# Tuning a minibinder against 7,8-dihydroneopterin aldolase

The surface in question belongs to 7,8-dihydroneopterin aldolase from an Actinomycetes bacterium. A strand and the loop after it present two aromatic rings, a neighbouring helix adds an isoleucine, and arginines and glutamates border the patch. A 94-residue minibinder covered this surface, mostly with its first helix.

Target sequence: MIPPGRREGGPEEGASGEDGMGISGRISITGLRAFAYHGCTPQEKERGQNFLVDLELEYDISAAAREDRLEKAVDYDRLAASVRELVIRERYDLIETLAERIARHVLDATPASWVRVKVRKPEAPLSCEVAEVAVELTLRRHG

Starting binder: RRRRRRRREREREREFYYVRNLLINLLFNDEFDEERAELAIERLFELEGPEQAQRILGEILDRAKKHNPKDDKKHEKFEKLVKKFLKKNDDDDQ

Structure prediction before any mutation:
């Protein structure tokens, strides 16, 4: 006969707070579009262009999945909106700087352990025929 | 004093670019949000004054008509908002 309270004890004995058996979730947001004036060239600074931002981040989804509650998960709609706002509000010469700024924002705004950010310039005017220019970086939380 | 003035000048310049970027995105890439457009237009008038704001808003609208030529209703709503602020500023100057 299993006592009524026995079930809550079983999952906890092995996890010690789920340290060794957490469930990692991954969120991808692709093609976040914003017009802005990032760039080094006079043409970019004067005329602007559309940017596309891709995000990929990973976080422990154990609580959200276990409880089926939105407040325990990353709100990807709110995150996308805030990243887009950052791209529109700020201005940088190097898209590497923009990408790092976005990555830091995502880590500050979410419990993600890491984020990968790609900033794409699909309309960049280059002397060579290319589909787009992009910068991609990954920022990991320490501690 | 000179460092403070340069900092305030950079902050004003950044705010101008932000407001202009917001307006361009509202016309190019977004569903038209009349409330957001109105607030941004108002802020542009505060930053640049009526003559410069009218010129900048006209250039933005011209670019939008070229970029999205079939979006007449959005362009008409934007133009109506701009005229509302031009009329408001004329009444205040009397």
């Amino acid at each position: 006969m299993i006592p009524p309270g026995r079930r809550e004890g079983g999952p906890e004995e092995g996890a010690s707070g789920e340290d060794g058996m957490g469930i990692s979730g991954r969120i991808s947001i692709t093609g976040l579009r914003a017009f802005a004036y990032h760039g080094c060239t006079p043409q970019e600074k004067e005329r602007g262009q559309n940017f596309l931002v891709d995000l990929e981040l990973e976080y422990d989804i154990s609580a959200a999945a276990r409880e089926d509650r939105l407040e325990k998960a990353v709100d990807y709609d709110r995150l996308a909106a805030s990243v887009r706002e950052l791209v529109i509000r700020e201005r940088y010469d190097l898209i590497e700087t923009l990408a790092e700024r976005i990555a830091r924002h995502v880590l500050d705004a979410t419990p993600a352990s890491w984020v990968r950010v790609k900033v794409r310039k699909p309309e960049a005017p280059l002397s060579c025929e290319v589909a787009e220019v992009a910068v991609e970086l990954t920022l990991r939380r320490h501690g | 004093r000179r460092r403070r003035r340069r900092r305030r000048e950079r902050e004003r310049e950044r705010e101008f670019y932000y407001v202009r970027n917001l307006l361009i995105n509202l016309l190019f890439n977004d569903e038209f949000d009349e409330e957001r457009a109105e607030l941004a237009i108002e802020r542009l008038f505060e930053l640049e004054g009526p003559e410069q704001a009218q010129r900048i808003l006209g250039e933005i609208l011209d670019r939008a008509k070229k970029h999205n030529p079939k979006d007449d209703k959005k362009h008409e709503k934007f133009e109506k908002l701009v005229k509302k602020f031009l009329k408001k500023n004329d009444d205040d100057d009397q």

At the start, that helix lay across the target's Phe35, Tyr37 and Ile88, with polar links to Arg33, Asn50, Arg84 and Glu85. Each variant was built on and compared with the best design so far, called the reference. All structures and effects on binding were predicted by computer, and none was measured.

## 1. N25K

With N25K, the binder's predicted affinity fell sharply. Asn25 had rested against the target's Phe35 and Ile88 while hydrogen bonding to the Phe35 backbone and to Arg84. With lysine there, the binder could not be placed reliably. A long, positive side chain probably could not reproduce the short amide's bonds, especially beside an arginine.

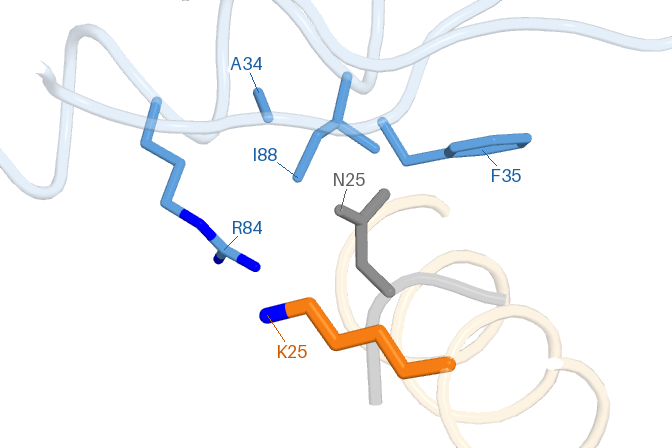
N25K, with the old side chain in gray, the new one in orange, and the target's Ala34, Phe35, Arg84 and Ile88 in blue. Throughout, dashed lines are the polar contacts of just the one model drawn; only those that persist from model to model count as bonds in the text.

## 2. I24R

What I24R did to modelled binding was weaken it. Ile24, on helix 1, had leaned on the target's Phe35, and the arginine variant found no dependable binding position. Putting a charge against this aromatic patch was the likely cost.

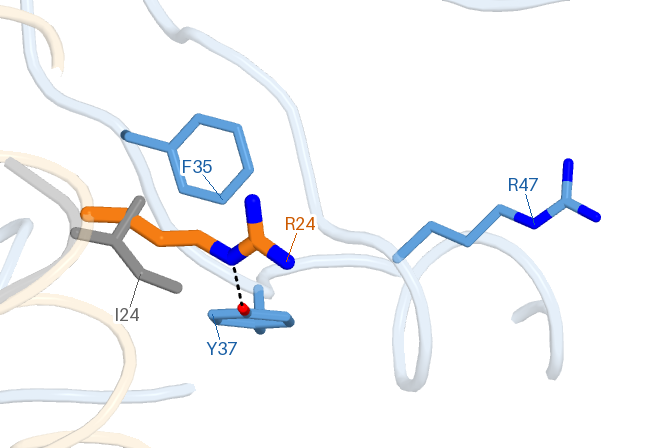
I24R beside the target's Phe35, Tyr37 and Arg47.

## 3. R36F

Predicted binding strength for R36F was higher than for the reference. Position 36 sits on the binder's second helix, where neither arginine nor phenylalanine kept in touch with the target. Elsewhere, the binder's Leu22 gained a contact with the target's Ile88, so the benefit may have been indirect, through a subtle adjustment of helix 1. R36F was carried forward.

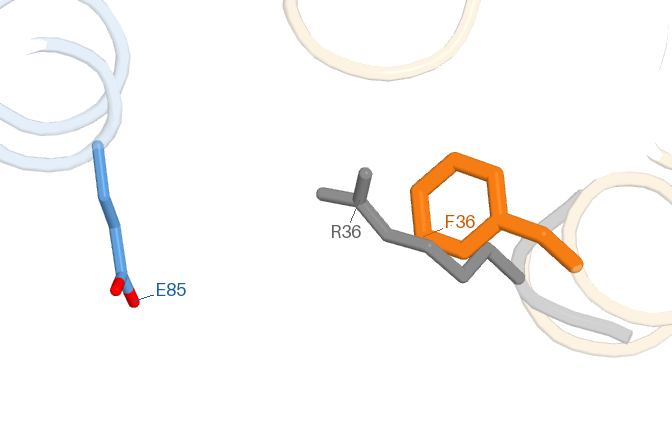
R36F, shown with the target's Glu85.

## 4. I24Y

Against the reference, I24Y roughly tied on computed affinity. Tyrosine lay against the target's Phe35 and Tyr37, as isoleucine did in the reference. New contacts appeared nearby, including the binder's Tyr17 against Tyr37 and a hydrogen bond from its Arg20 to the target's Glu46 backbone, but brought no net gain. Ile24 stayed.

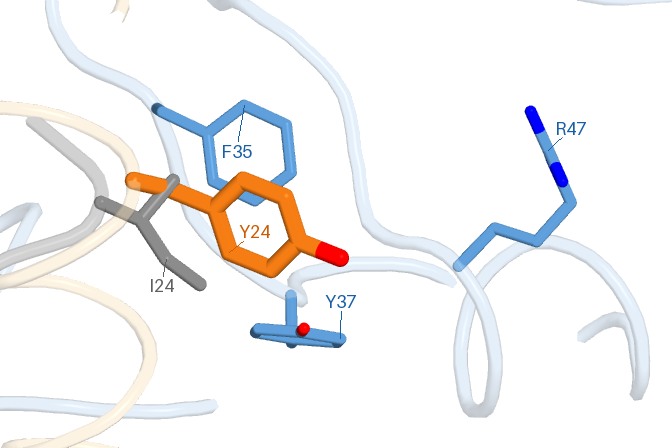
I24Y with the target's Phe35, Tyr37 and Arg47.

## 5. Y18K

In terms of predicted binding, Y18K made the binder inferior to the reference. Tyr18, on helix 1, had covered the target's Glu85, Ile88 and Arg89 and hydrogen bonded to Glu85. Lysine held on to none of them, despite having a charge opposite to the glutamate's. The binder shifted, and its Arg20 and Asn21 lost their packing against the target's Tyr37. New hydrogen bonds elsewhere apparently did not compensate.

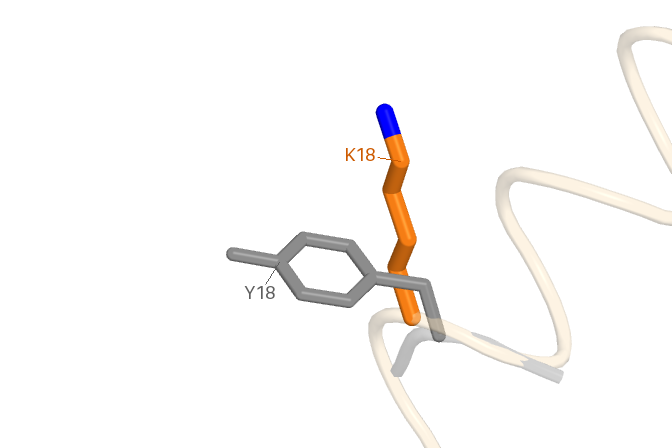
Y18K, with the old binder laid onto the new pose and no target residue near enough to draw.

## 6. Y18L

Y18L was expected to weaken the complex greatly. Replacing the ring that had spanned the target's Glu85, Ile88 and Arg89 left no trustworthy bound arrangement. Taken with the lysine result, this suggested that neither length nor hydrophobicity was enough, and that the site favored tyrosine's broad face, its hydroxyl, or both.

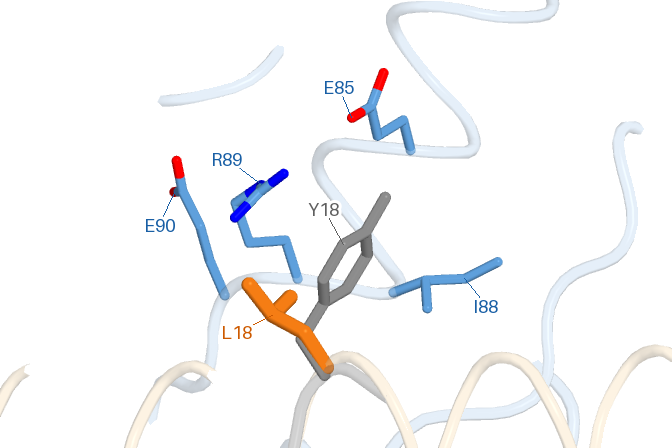
Y18L laid onto the earlier design's pose, with the target's Glu85, Ile88, Arg89 and Glu90.

## 7. R14D+I24M

With R14D+I24M, predicted affinity rose. Arg14, on helix 1, had made no lasting contact, whereas aspartate formed a salt bridge with the target's Arg91. Met24 kept isoleucine's contact with the target's Phe35 but not the one with Tyr37. The new charge pair is a plausible explanation, but the substitutions arrived together and neither can take sole credit. Both entered the reference.

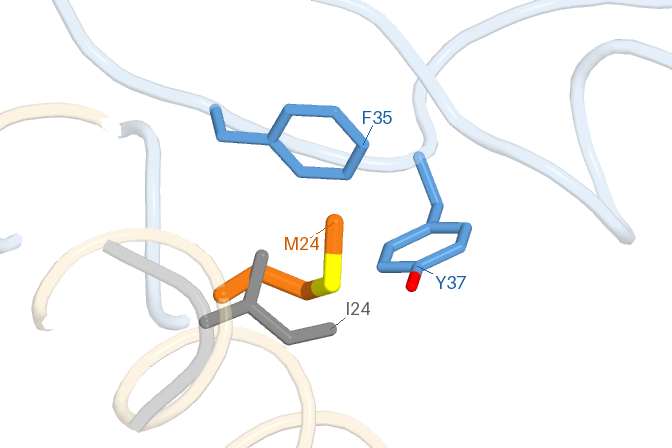
I24M beside the target's Phe35 and Tyr37.

## 8. L22Y

The modelled effect of L22Y was to weaken binding. Leu22, on helix 1, had nestled against the target's Ile88, and tyrosine did not maintain that contact. The larger, more polar ring probably fitted this hydrophobic spot less well, and leucine was retained.

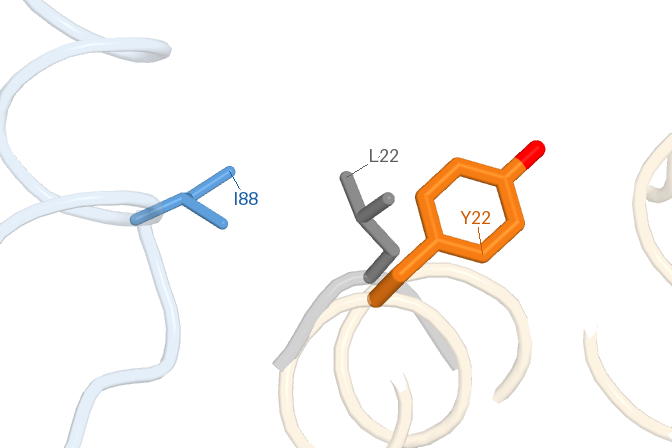
L22Y near the target's Ile88.

## 9. N21A

Computed binding strength for N21A was far higher than for the reference. Asn21, on helix 1, had touched the target's Ala36, Tyr37 and Ile88 and hydrogen bonded to the Ile88 backbone. Alanine kept only the Tyr37 contact, while the binder's Arg20 gained a hydrogen bond to the target's Glu46 backbone.

More contacts do not always mean a better fit. Burying an amide strips it of water, and alanine both avoids that cost and favors a helix. Its small size may also have let the helix settle more comfortably. N21A was kept.

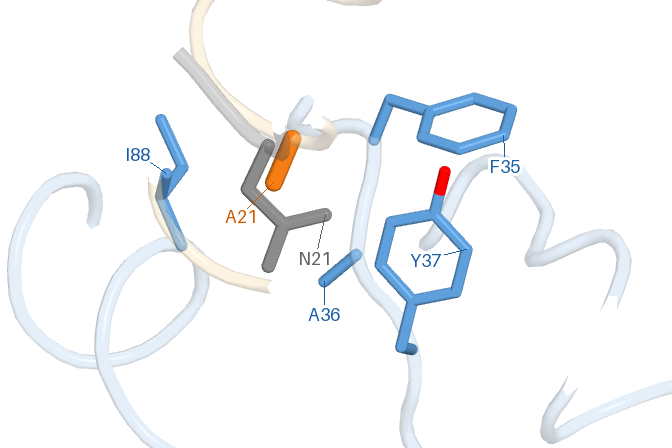
N21A among the target's Phe35, Ala36, Tyr37 and Ile88.

## 10. R63N

Against the reference, R63N lost on predicted affinity. Arg63, on helix 3, had lain along the target's Arg47 and hydrogen bonded to its backbone, despite their like charges. Asparagine kept the bond and removed the repulsion but gave up the packing, and the binder's Arg20 lost a hydrogen bond to the target's Tyr37. Those losses seemingly outweighed any electrostatic relief.

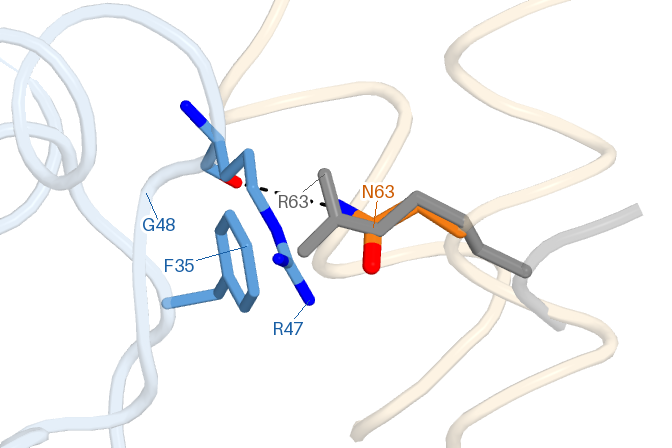
R63N with the target's Phe35, Arg47 and Gly48.

## 11. N29F

As far as modelled binding went, N29F left the binder on par with the reference. Asn29, at the end of helix 1, had hydrogen bonded to the target's Arg33 and Asn50. Phenylalanine instead pressed against both and against Ala34, and the binder's Phe28 also reached Asn50. Added packing appeared to balance the lost bonds, and the substitution was not adopted.

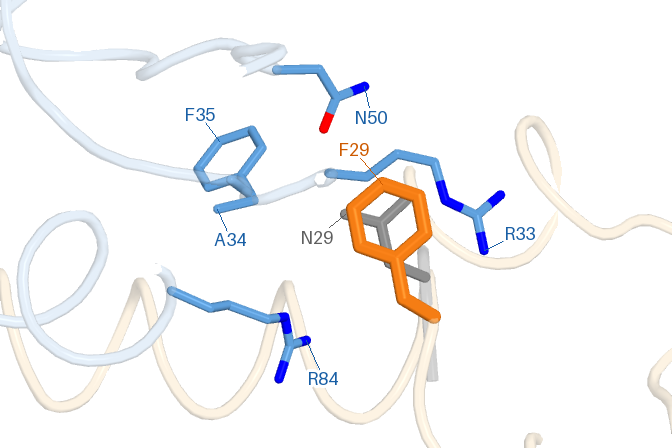
N29F amid the target's Arg33, Ala34, Phe35, Asn50 and Arg84.

## 12. E59I

E59I was expected to leave the strength of the complex essentially unchanged. Neither glutamate nor isoleucine engaged the target from this helix 3 position, which fits the neutral result. Glu59 remained.

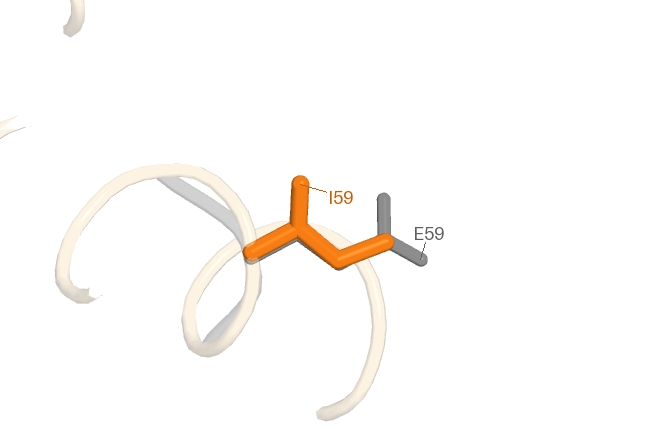
E59I, with no target residue close enough to show.

## 13. F28L

With F28L, predicted affinity stayed about where it was. Both side chains met the target's Phe35 from helix 1, suggesting that this contact did not require an aromatic ring. The reference kept Phe28.

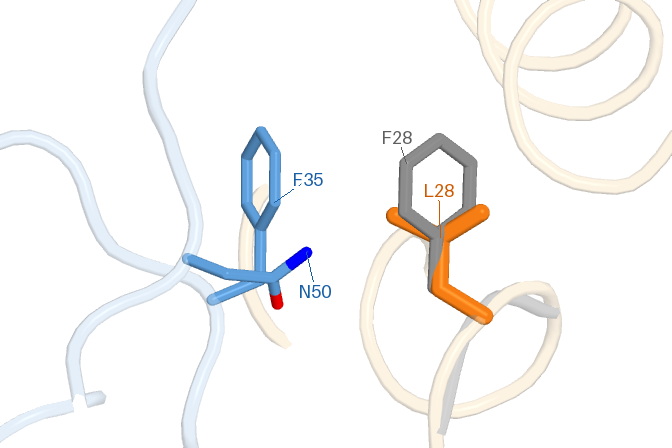
F28L beside the target's Phe35 and Asn50.

## 14. N29F+H67K

What N29F+H67K did to computed binding was leave it much as it was. Phe29 again traded hydrogen bonds for packing against the target's Arg33, Ala34 and Asn50. On helix 3, His67 had only grazed the target's Arg33, Asn50 and Glu123. Lysine brought a positive charge near Arg33, with no evident net penalty for the pair. Neither substitution was kept.

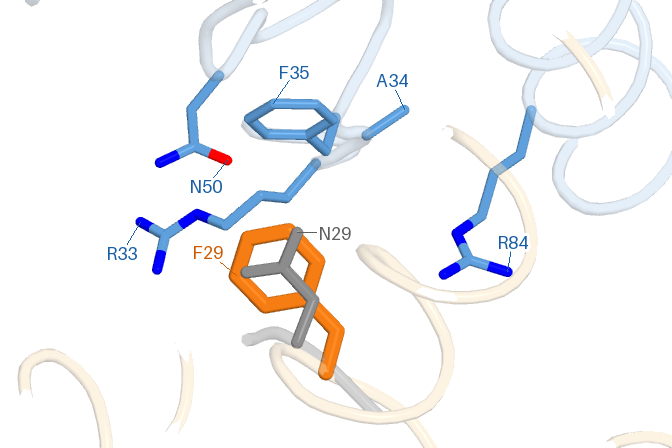
N29F in the double variant, with the target's Arg33, Ala34, Phe35, Asn50 and Arg84.

## 15. D14E

Predicted binding strength for D14E was far lower than for the reference. Asp14 had paired with the target's Arg91, but glutamate found no stable partner despite carrying the same charge. Its extra methylene may have misplaced the carboxylate, although the lost salt bridge does not obviously explain so large a drop.

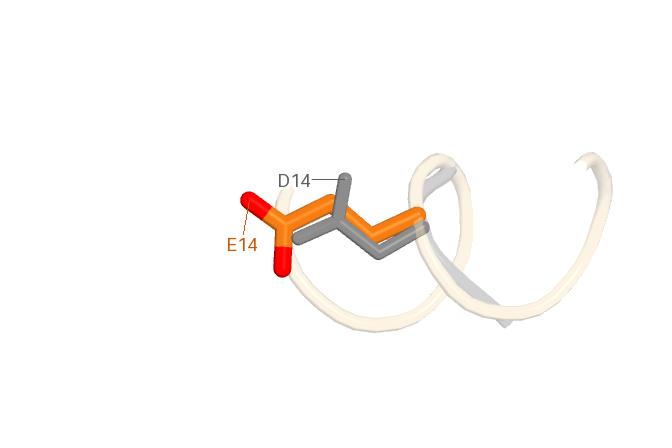
D14E, with the old binder laid onto the new pose and no target residue within drawing range.

## 16. H67K

Against the reference, H67K roughly tied on modelled affinity. Lysine replaced histidine's glancing contacts with a salt bridge to the target's Glu123. Charge pairs at the edge of an interface compete with water and often add little, which may have been the case here. His67 stayed.

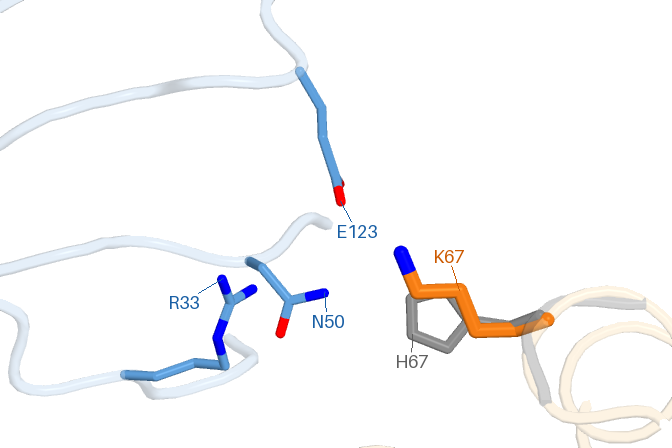
H67K with the target's Arg33, Asn50 and Glu123.

## The resulting design

The best design was variant 9, carrying R14D+N21A+I24M+R36F. It was predicted to bind far better than the start, with a confidently modelled interface.

Final binder: RRRRRRRREREREDEFYYVRALLMNLLFNDEFDEEFAELAIERLFELEGPEQAQRILGEILDRAKKHNPKDDKKHEKFEKLVKKFLKKNDDDDQ

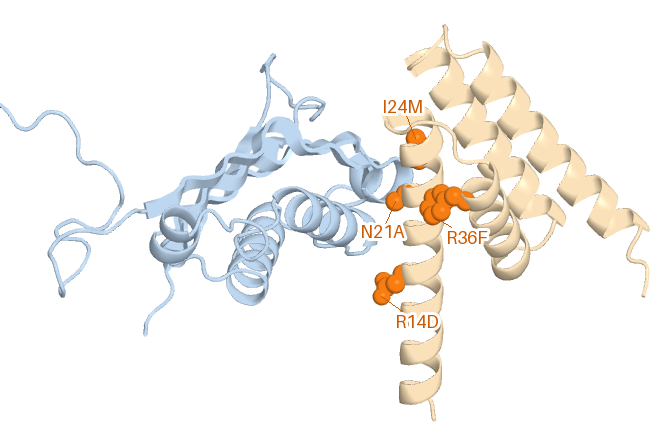
The whole final complex, with the target in pale blue, the binder in pale orange, and side chains that differ from the start as orange spheres.

## What this target wants from a binder

The predictions favored a helix laid across the target's Phe35, Tyr37 and Ile88. On the binder, they preferred a small alanine at 21, a hydrogen-bonding asparagine at 25, and tyrosine at 18 with leucine at 22 against the target's helix. Positions 24 and 28, facing Phe35, accepted more than one sizeable, uncharged side chain, and position 29 took either asparagine or phenylalanine.

Around that core, the favored design paired its Asp14 with the target's Arg91 and laid its Arg63 along Arg47. Its Arg20 and Asp30 formed salt bridges with the target's Glu46 and Arg84, respectively, though neither was varied. Phenylalanine at binder position 36 helped without a steady contact of its own, while the substitutions at 59 and 67 made little difference.

The predictions argued against lysine at 18 or 25, arginine at 24, leucine at 18, tyrosine at 22 and asparagine at 63. They also argued against treating similar residues as interchangeable, since at position 14 even glutamate was a poor stand-in for aspartate.